# Design review: an antibody Fv against an HPr phosphocarrier protein

The target was an HPr family phosphocarrier protein from Bacillota, possibly a single domain of it. The binding site combined a largely hydrophobic helical patch with neighbouring strands and loops rich in aspartate.

Target sequence: MKNRKIKINLKNPERIKDFLKTVEKYKSDIDIMTDRATIDAKSIIGIFALDLTDDIYVQIISDNVAECRKFEAEMEQFR

Starting Fv: VH: EVQLQQSGPELVKPGASVKISCKASGYTSTRYSMHWVKQSHGKSLEWVGYTFPEIDATGYNQKFKSKATLTLDNSSRTAYMELRSLTSEDSAVYYCVRLESVDNYAIFQYWGQGTTLTVSS VL: DIKMTQSPSSMYASLGERVTITCKASQGIYNQLSWFQQKPGKSPKTLIYRANSLVDGVPSRFSGSGSGQDYSLTISSLEYEDMGIYYCLQLYKDPLTFGAGTKLELK

Here is the predicted structure of the unmutated complex.
């Protein structure tokens, strides 16, 4: 599988801001997933609605190996 | 229960600016975002943008980014939308609407009564 | 932007009739869809959120269904007060986008 689900933590407003700035640089779709919802990771409105105490996962939808590696590296700061 | 009271109707000339207000009362929640929606005669509703004070964010539908400025004064619980360089295409009813979380989903729970803007020479 | 294609644009129905209005998204939206009712001269009122969840106080004759790109609002037995315009809205991706509306008129 080219795309891994990466567990992240968006526990506070500053992390949310940094996450949104990071993901908006990508042209490929990025999903945030919980056991109850899937939303666009670039959507502040969708993230607003999530219960941030739940386990949260992100997945980039890309066939570009270099892009996927960069995304995985950048998501490490949100673990 | 939250109530959103908008400022009254506006009749303005082309080229002018207008600032529409939306005052919230009766709520106790600290987490919300305030949104604006344009309704033109014979057209669908259009989302203008939002203010989200918890994370100090303001966002715009790209279509409205050069037209609208959205602000929020938390101390007075009042949201504002300023529309500039008005043309007849800006004539519409504008709604403020409060977004809240229900069951891990965003819902437009409370709508203002609407503000009619007429741009006429 | 995600395009929301709502059908029909208008329809006529009789009291007691089952009415179905559809909304098709240009991509999957993961049930991030709401339905609104707007009566003449009034603000929109939210009926359904998350595709199929009824807002408190909305009559049980209203229901929502669908997944992926295809969503429907159903009124099981039409009542006089149900006349108005119905809109769908996707809340999955910015900019948020509405359907063009379905005008429901008494036959």
């Amino acid at each position: 599988m080219k795309n891994r689900k990466i567990k992240i933590n968006l526990k506070n407003p500053e992390r949310i801001k940094d996450f949104l700035k990071t993901v908006e640089k990508y042209k490929s779709d990025i999903d945030i997933m919980t056991d109850r919802a899937t939303i666009d990771a670039k959507s502040i409105i969708g993230i607003f609605a999530l219960d941030l105490t739940d386990d949260i996962y992100v997945q980039i939808i890309s066939d570009n190996v270099a892009e996927c590696r960069k995304f995985e590296a950048e998501m490490e700061q949100f673990r | 229960e939250v109530q959103l009271q908008q400022s009254g109707p506006e009749l303005v000339k082309p080229g002018a600016s207008v600032k529409i207000s939306c005052k919230a009362s009766g709520y106790t929640s600290t987490r919300y975002s305030m949104h604006w929606v344009k309704q033109s005669h014979g057209k669908s509703l259009e989302w203008v943008g939002y203010t989200f004070p918890e994370i100090d964010a303001t966002g715009y539908n790209q279509k409205f980014k050069s037209k609208a400025t959205l602000t929020l004064d938390n101390s007075s619980r009042t949201a504002y939308m300023e529309l500039r360089s008005l043309t007849s295409e800006d004539s519409a009813v504008y709604y403020c609407v409060r977004l809240e979380s229900v069951d891990n989903y965003a819902i437009f729970q409370y709508w203002g009564q609407g503000t009619t803007l007429t741009v006429s020479s | 932007d995600i395009k929301m294609t709502q059908s029909p644009s208008s329809m006529y129905a009789s009291l007691g009739e089952r009415v179905t209005i559809t909304c098709k998204a240009s991509q999957g939206i993961y049930n991030q869809l709401s339905w609104f009712q707007q009566k003449p001269g009034k603000s929109p009122k939210t009926l359904i959120y998350r595709a199929n969840s009824l807002v408190d106080g909305v009559p049980s004759r209203f229901s929502g269904s669908g997944s992926g790109q295809d969503y429907s609002l159903t009124i099981s037995s039409l009542e006089y007060e149900d006349m108005g315009i119905y809109y769908c809205l996707q809340l999955y991706k910015d900019p948020l986008t509405f359907g063009a509306g379905t005008k429901l008129e008494l036959k």

Binder residues are marked HC (heavy chain) or LC (light chain), and unmarked residues belong to the target. Numbering is sequential along each chain and follows no antibody scheme. All structures and binding changes here were predicted by computation, and none was measured.

Initially, the HC covered Ile44, Ile45, Phe48 and Ala49, while the LC met Asp29, Asp31 and the strand from Thr38 to Asp40. Each mutant was built on and compared with the template, meaning the best design at that point.

## 1. HC Asn104→Gly, HC Ala106→Asn and LC Lys93→Ser

HC Asn104 hydrogen-bonded to the Asp51 backbone, HC Ala106 grazed Ile45 and Ala49, and LC Lys93 formed a salt bridge with Asp29. In predicted binding, these substitutions left the Fv on par with the template, which was kept.

HC Gly104 lost the Asp51 bond, and HC Ser101 lost one to Ala49. However, HC Asn106 bonded to the Ile45 backbone and LC Ser93 traded the salt bridge for a hydrogen bond to Asp40, so gains may have offset losses.

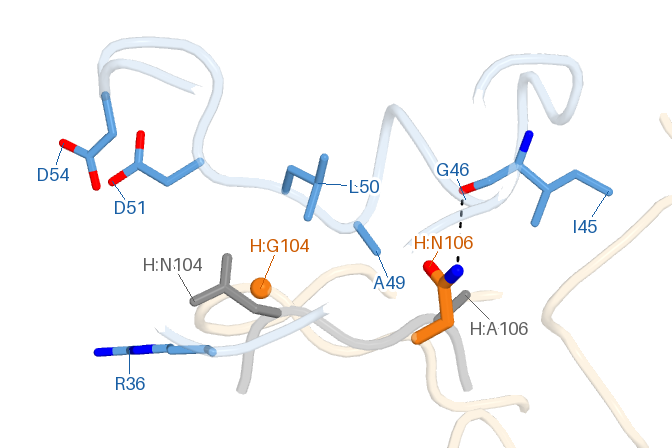
HC Asn104→Gly and HC Ala106→Asn near Ile45, Ala49 and Asp51, with old side chains gray, new ones orange and target residues blue. The close-ups each come from a single predicted structure, whose polar contacts are dashed; the discussion ignores those that don't recur across predictions.

## 2. LC Tyr30→Phe

LC Tyr30 rested against Thr38. The computed verdict was probably no real difference in affinity, and the template stood.

LC Phe30 kept that contact, suggesting that the hydroxyl added little in this setting. Elsewhere, HC Ile55 lost its backbone hydrogen bond to Lys17.

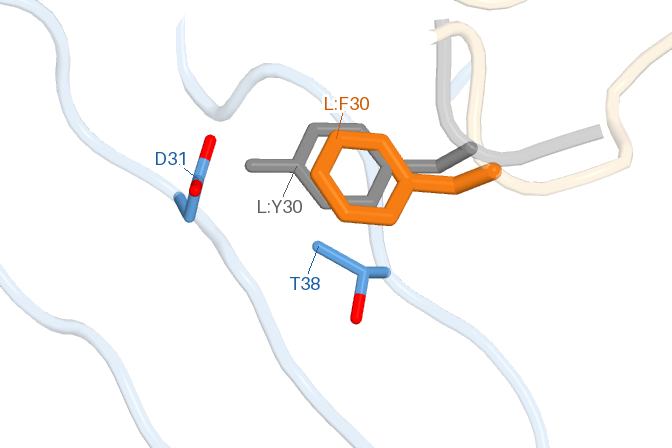
LC Tyr30→Phe beside Asp31 and Thr38.

## 3. HC Tyr50→Arg and LC Tyr92→Trp

HC Tyr50 lay against Ile44, while LC Tyr92 hydrogen-bonded to Asp31 and contacted Ile39 and Asp40. Set against the template, the mutant was indistinguishable in modelled binding and was not retained.

HC Arg50 only brushed the helix, and LC Trp92 exchanged the Asp31 bond for contact with Thr38. Nearby HC packing on Ile45 and Phe48 was redistributed, perhaps absorbing the losses.

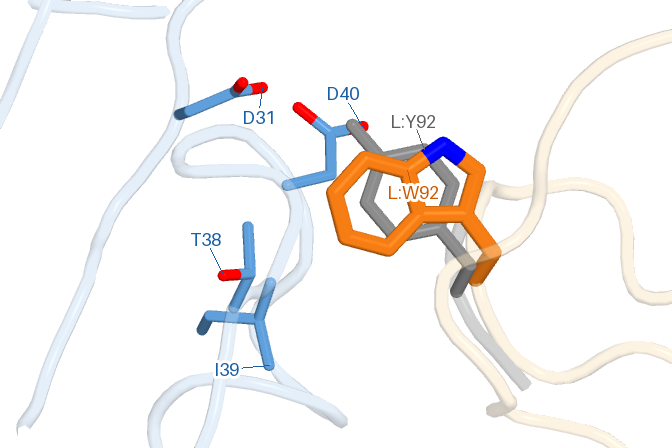
LC Tyr92→Trp with Asp31, Thr38, Ile39 and Asp40.

## 4. HC Ile55→Leu, HC Ala106→Ser and LC Asp94→Leu

HC Ile55 contacted Pro13, Lys17 and Ile44. HC Ala106 skimmed Ile45 and Ala49, and LC Asp94 lightly touched Ser43 through Ile45. These substitutions were predicted to make the binder far superior, and the mutant became the template.

HC Leu55 reached Phe48 but gave up Pro13 and the Lys17 hydrogen bond. LC Leu94 settled against Ser43 and Ile45, while HC Ser106 stayed marginal. Replacing a carboxylate beside the hydrophobic helix plausibly helped, although no substitution was tested alone.

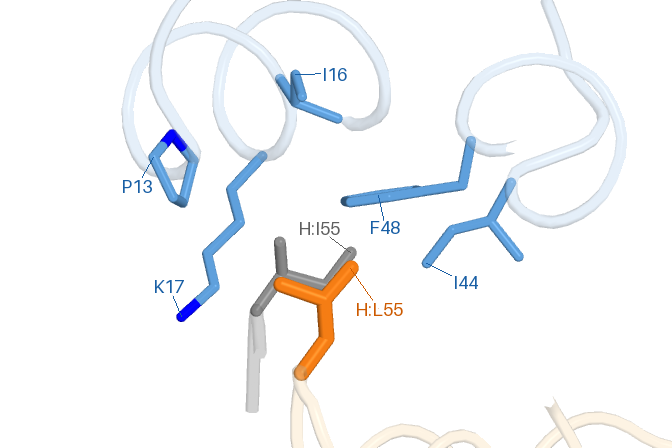
HC Ile55→Leu among Pro13, Lys17, Ile44 and Phe48.

## 5. HC Leu55→Lys and LC Tyr92→His

HC Leu55 contacted Lys17, Ile44 and Phe48, and LC Tyr92 hydrogen-bonded to Asp31 and the Asp40 backbone. The prediction pointed to a loss in affinity, so neither substitution was kept.

HC Lys55 found no stable contact, and LC His92 kept its packing without either bond. A positive charge probably suited the hydrophobic patch beside Lys17 poorly, though either change could have contributed.

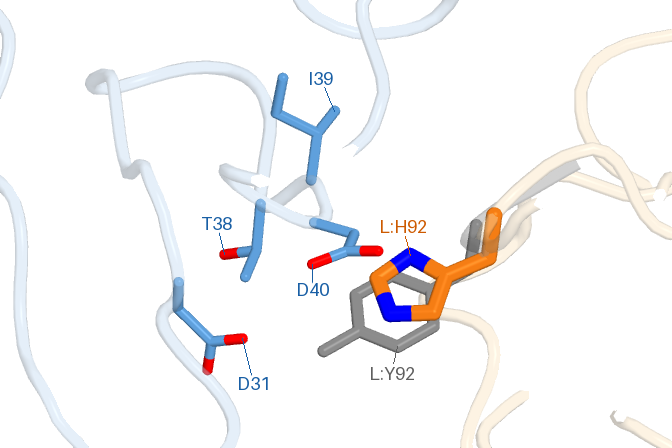
LC Tyr92→His beside Asp31, Ile39 and Asp40.

## 6. HC Arg31→Leu, HC Ala57→Trp and HC Ser106→Tyr

HC Arg31 leaned on Phe48, HC Ala57 grazed Ile44, and HC Ser106 skimmed Ile45 and Ala49. Compared with the template, computed binding was far inferior, and the mutant was dropped.

No reliable bound arrangement emerged. Two large aromatics replacing small residues may have crowded the helix, but there were no contacts to confirm this.

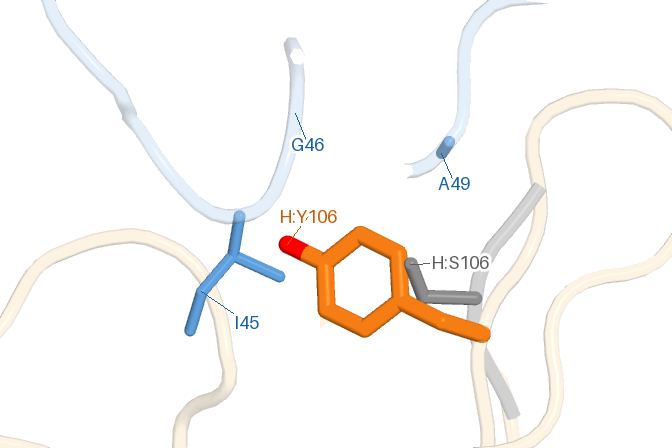
HC Ser106→Tyr with Ile45, Gly46 and Ala49.

## 7. HC Ser33→Glu and LC Gln32→Asp

HC Ser33 lightly touched Ile45, and LC Gln32 rested on Ile39. In expected binding, this pair made the Fv inferior to the template, which remained in place.

Neither new residue held a contact, although HC Tyr105 gained one with Ala37. The carboxylates were probably unwelcome near a hydrophobic helix and an already acidic surface.

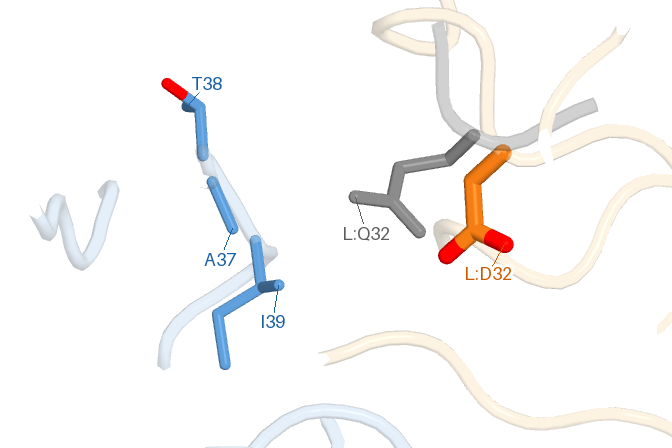
LC Gln32→Asp near Ala37, Thr38 and Ile39.

## 8. HC Ala57→Ile, HC Leu99→Glu and HC Ser101→Asp

HC Ala57 brushed Ile44, HC Leu99 contacted Ile45, and HC Ser101 contacted Ala49. The modelled result was a large loss in affinity, leaving the template unchanged.

The Fv could not be placed on the target with confidence. A likely cause was the cost of stripping water from two acidic groups facing nonpolar residues.

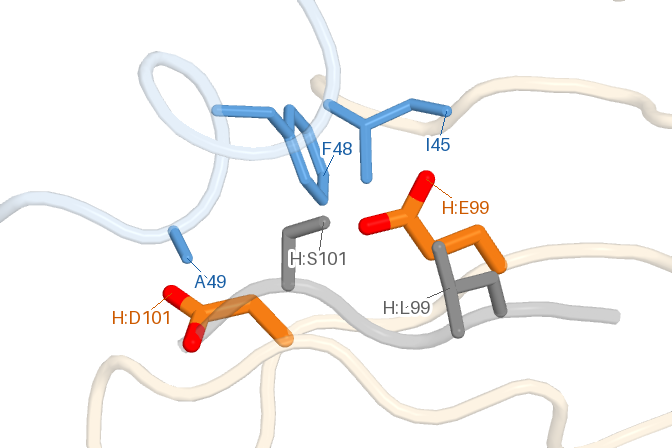
HC Ser101→Asp and HC Leu99→Glu with Ile45, Phe48 and Ala49.

## 9. HC Ile107→Leu

HC Ile107 had no stable contact with the target. Against the template, the mutant's predicted binding was inferior, and it was set aside.

HC Leu107 made no contact either, but HC Ser101 lost its packing on Ala49. An indirect shift of the third HC binding loop might have been responsible.

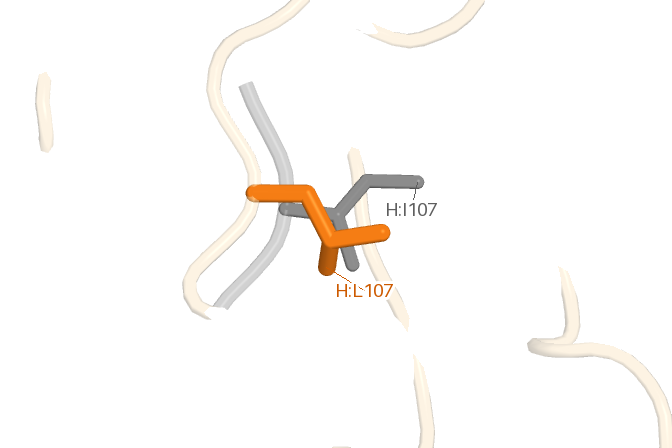
HC Ile107→Leu, with no target residue close enough to draw.

## 10. HC Phe52→Ile and HC Asp103→Asn

HC Phe52 lay against Phe48, and HC Asp103 grazed Ala49. Together, the substitutions were predicted to make binding superior, and both entered the template.

HC Ile52 contacted both Ile44 and Phe48, while HC Asn103 skimmed Ala49 and Asp51. HC Arg31 gained a hydrogen bond to the Phe48 backbone and HC Leu55 one to Lys17, although LC Tyr92 lost its Asp31 bond. A closer fit on the helix, less repulsion near Asp51, or both could explain the gain.

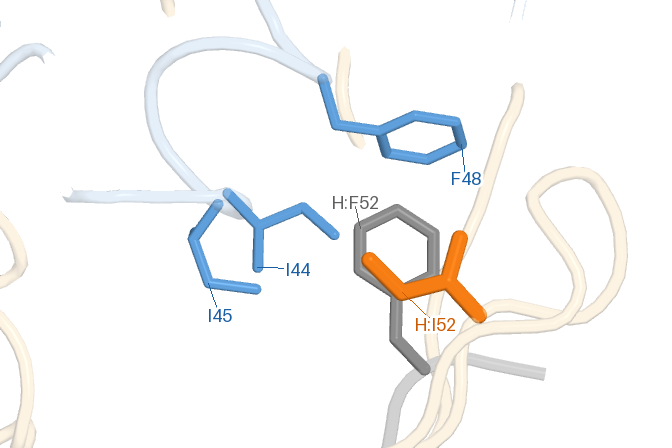
HC Phe52→Ile beside Ile44, Ile45 and Phe48.

## 11. HC Ile107→Leu

In the updated template, HC Ile107 still lacked a stable target contact. This time the computed verdict was probably no real difference, and isoleucine stayed.

HC Leu107 again held no contact, and nothing else shifted at the interface. Its earlier penalty apparently depended on the surrounding sequence.

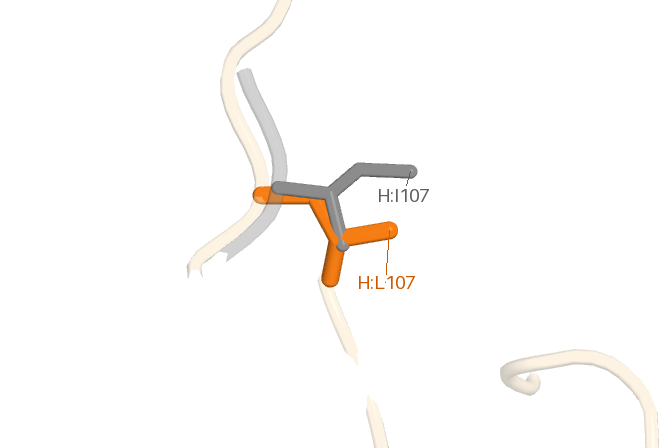
HC Ile107→Leu, with no target residue within drawing range.

## 12. HC Leu55→Phe and LC Lys93→Arg

HC Leu55 contacted Pro13, Ile16, Ile44 and Phe48 and bonded through its backbone to Lys17. LC Lys93 paired with Asp29 and Asp40. The mutant's modelled binding fell below that of the template, which was retained.

LC Arg93 added a salt bridge to Asp31, and HC Phe55 kept the packing but lost the Lys17 bond. HC Arg31 and HC Asn104 also lost bonds to the target backbone. The bulkier residues may have displaced the HC loops, outweighing the extra ion pair.

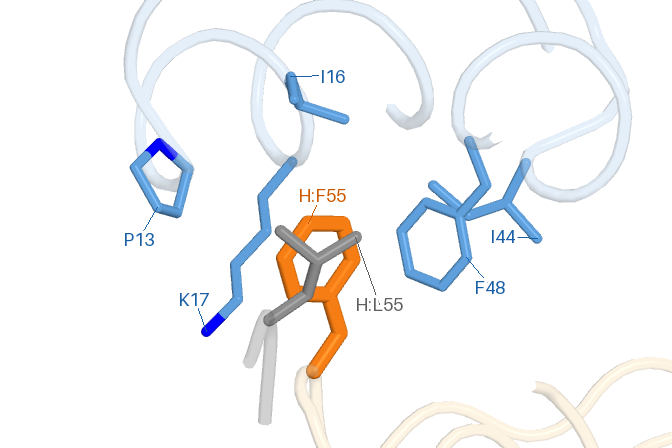
HC Leu55→Phe among Pro13, Ile16, Lys17, Ile44 and Phe48.

## 13. HC Tyr50→Lys and LC Tyr30→Trp

HC Tyr50 covered Ile44 and Ile45, and LC Tyr30 touched Thr38. In predicted binding, these substitutions left the Fv far inferior to the template, and they were discarded.

No dependable complex was obtained. A buried lysine or an oversized tryptophan might have interfered, but charge alone was an incomplete explanation, since mutant 3 had tolerated HC Arg50.

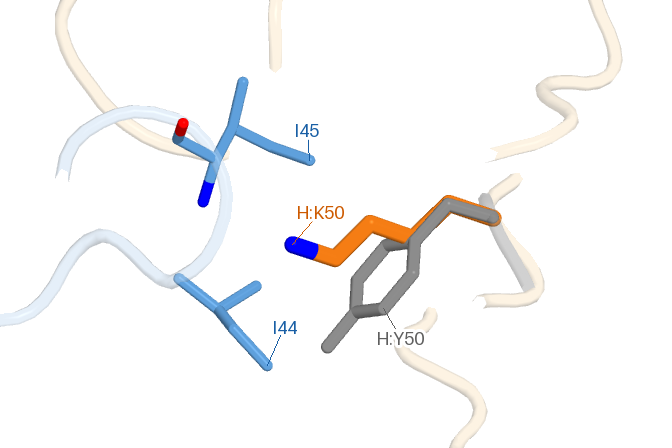
HC Tyr50→Lys near Ile44 and Ile45, with the mutant laid onto the earlier design's pose.

## 14. HC Leu55→Met, LC Tyr30→Glu and LC Lys93→Asn

HC Leu55 sat in the helical patch, LC Tyr30 rested on Thr38, and LC Lys93 paired with Asp29 and Asp40. The calculation indicated a large loss in affinity, so the template stood.

HC Met55 preserved the leucine's contacts and LC Glu30 still touched Thr38, but LC Asn93 replaced the salt bridges with a hydrogen bond to Asp40. Because mutant 1 had tolerated losing this lysine, the likelier problem was removing it while also adding an acid near the target's aspartates.

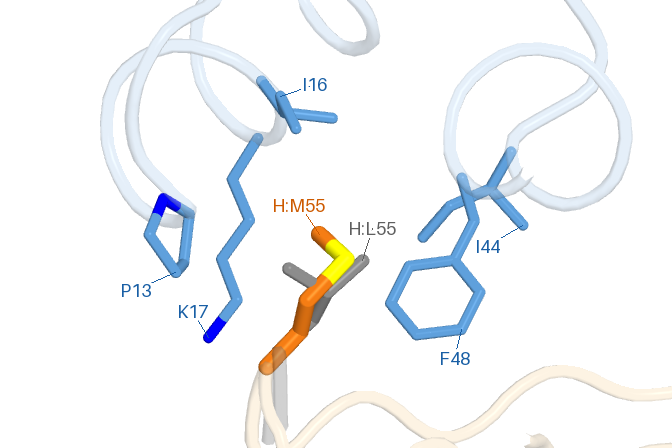
HC Leu55→Met with Pro13, Ile16, Lys17, Ile44 and Phe48.

## 15. HC Val102→Phe

HC Val102 only brushed Ala49. Set against the template, the mutant was indistinguishable in expected binding and was not carried forward.

HC Phe102 remained just as peripheral, while HC Leu55 lost contact with Ile16. The ring apparently found no useful surface to cover.

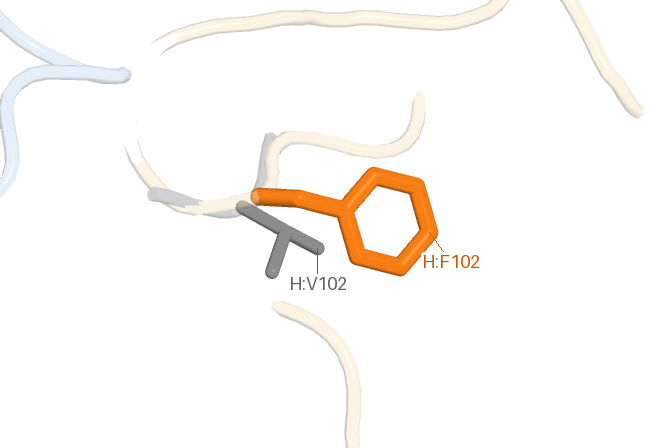
HC Val102→Phe, with no target residue near enough to show.

## 16. HC Ser106→Asn

HC Ser106 skimmed Ile45 and Ala49. In modelled binding, the substitution put the Fv on par with the template, so serine stayed.

HC Asn106 hydrogen-bonded to the Ile45 backbone, and LC Tyr92 regained its Asp31 bond. These bonds may only have repaid the cost of displacing water.

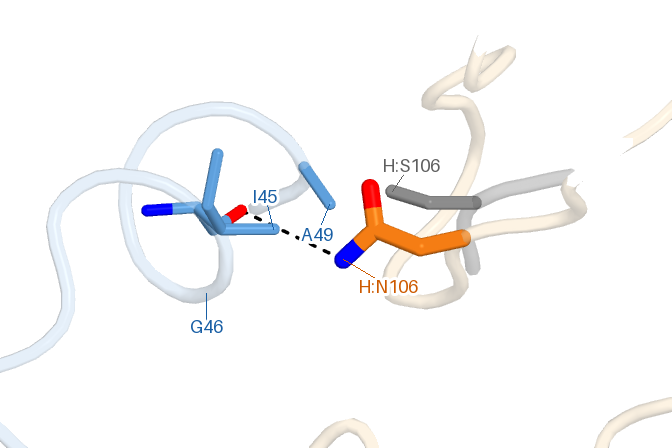
HC Ser106→Asn beside Ile45, Gly46 and Ala49.

## 17. LC Gln32→Asn

LC Gln32 hydrogen-bonded to the Thr38 backbone. The prediction was a gain in affinity, and the mutant became the template.

LC Asn32 kept that bond. HC Ile52 reached Ile45, HC Asn104 bonded to Asp54 and LC Tyr30 bonded to Asp31, while LC Lys93 lost its Asp40 salt bridge. The shorter amide plausibly let neighbouring loops sit closer.

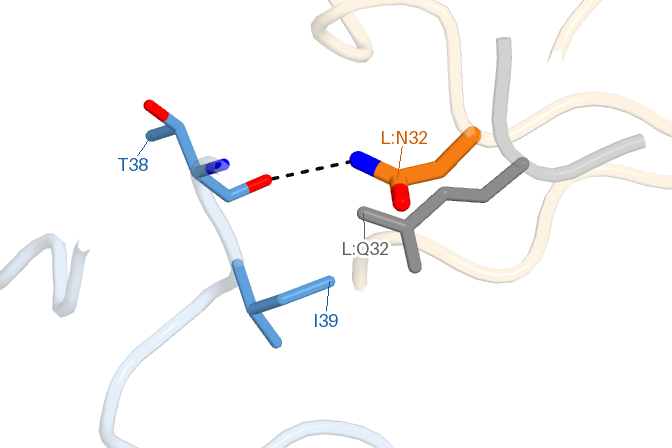
LC Gln32→Asn beside Thr38 and Ile39.

## The resulting design and the target's preferences

Mutant 17 was the best design overall, with a confidently modelled interface and far better predicted binding than the starting Fv. It carried HC Phe52→Ile, HC Ile55→Leu, HC Asp103→Asn, HC Ala106→Ser, LC Gln32→Asn and LC Asp94→Leu.

Final Fv: VH: EVQLQQSGPELVKPGASVKISCKASGYTSTRYSMHWVKQSHGKSLEWVGYTIPELDATGYNQKFKSKATLTLDNSSRTAYMELRSLTSEDSAVYYCVRLESVNNYSIFQYWGQGTTLTVSS VL: DIKMTQSPSSMYASLGERVTITCKASQGIYNNLSWFQQKPGKSPKTLIYRANSLVDGVPSRFSGSGSGQDYSLTISSLEYEDMGIYYCLQLYKLPLTFGAGTKLELK

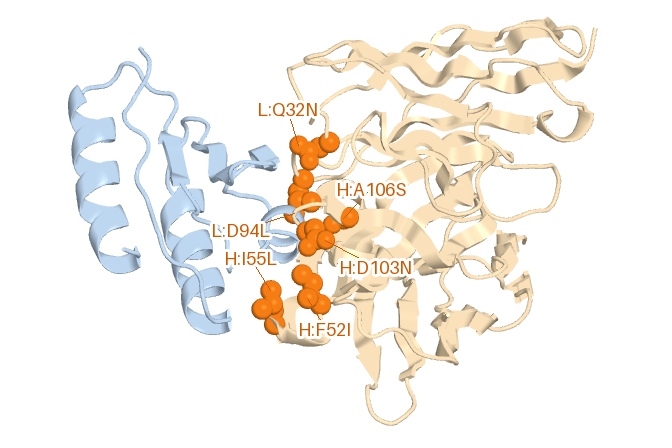
The whole final complex, with the target pale blue, the binder pale orange and side chains that differ from the start as orange spheres.

The predictions favored medium-sized aliphatic side chains over Ile44, Ile45 and Phe48. HC Ile52, HC Leu55 and LC Leu94 supplied these, supported by HC Arg31, HC His35 and HC Tyr50. Along the acidic flank, they favored rings at LC positions 30 and 92, LC Lys93 facing Asp29, and short neutral amides, with LC Asn32 at the Thr38 backbone and HC Asn104 beside Asp51 and Asp54. Only the gain from LC Asn32 was isolated by a single substitution.

The predictions disfavored mutants that added acids at the interface, put lysine at HC position 50 or 55, or placed large aromatics at HC positions 55, 57 and 106, although all of these came with other substitutions. Extra hydrogen bonds or salt bridges did not reliably help. Predicted binding was best when compact nonpolar residues covered the helical patch and little negative charge faced the target.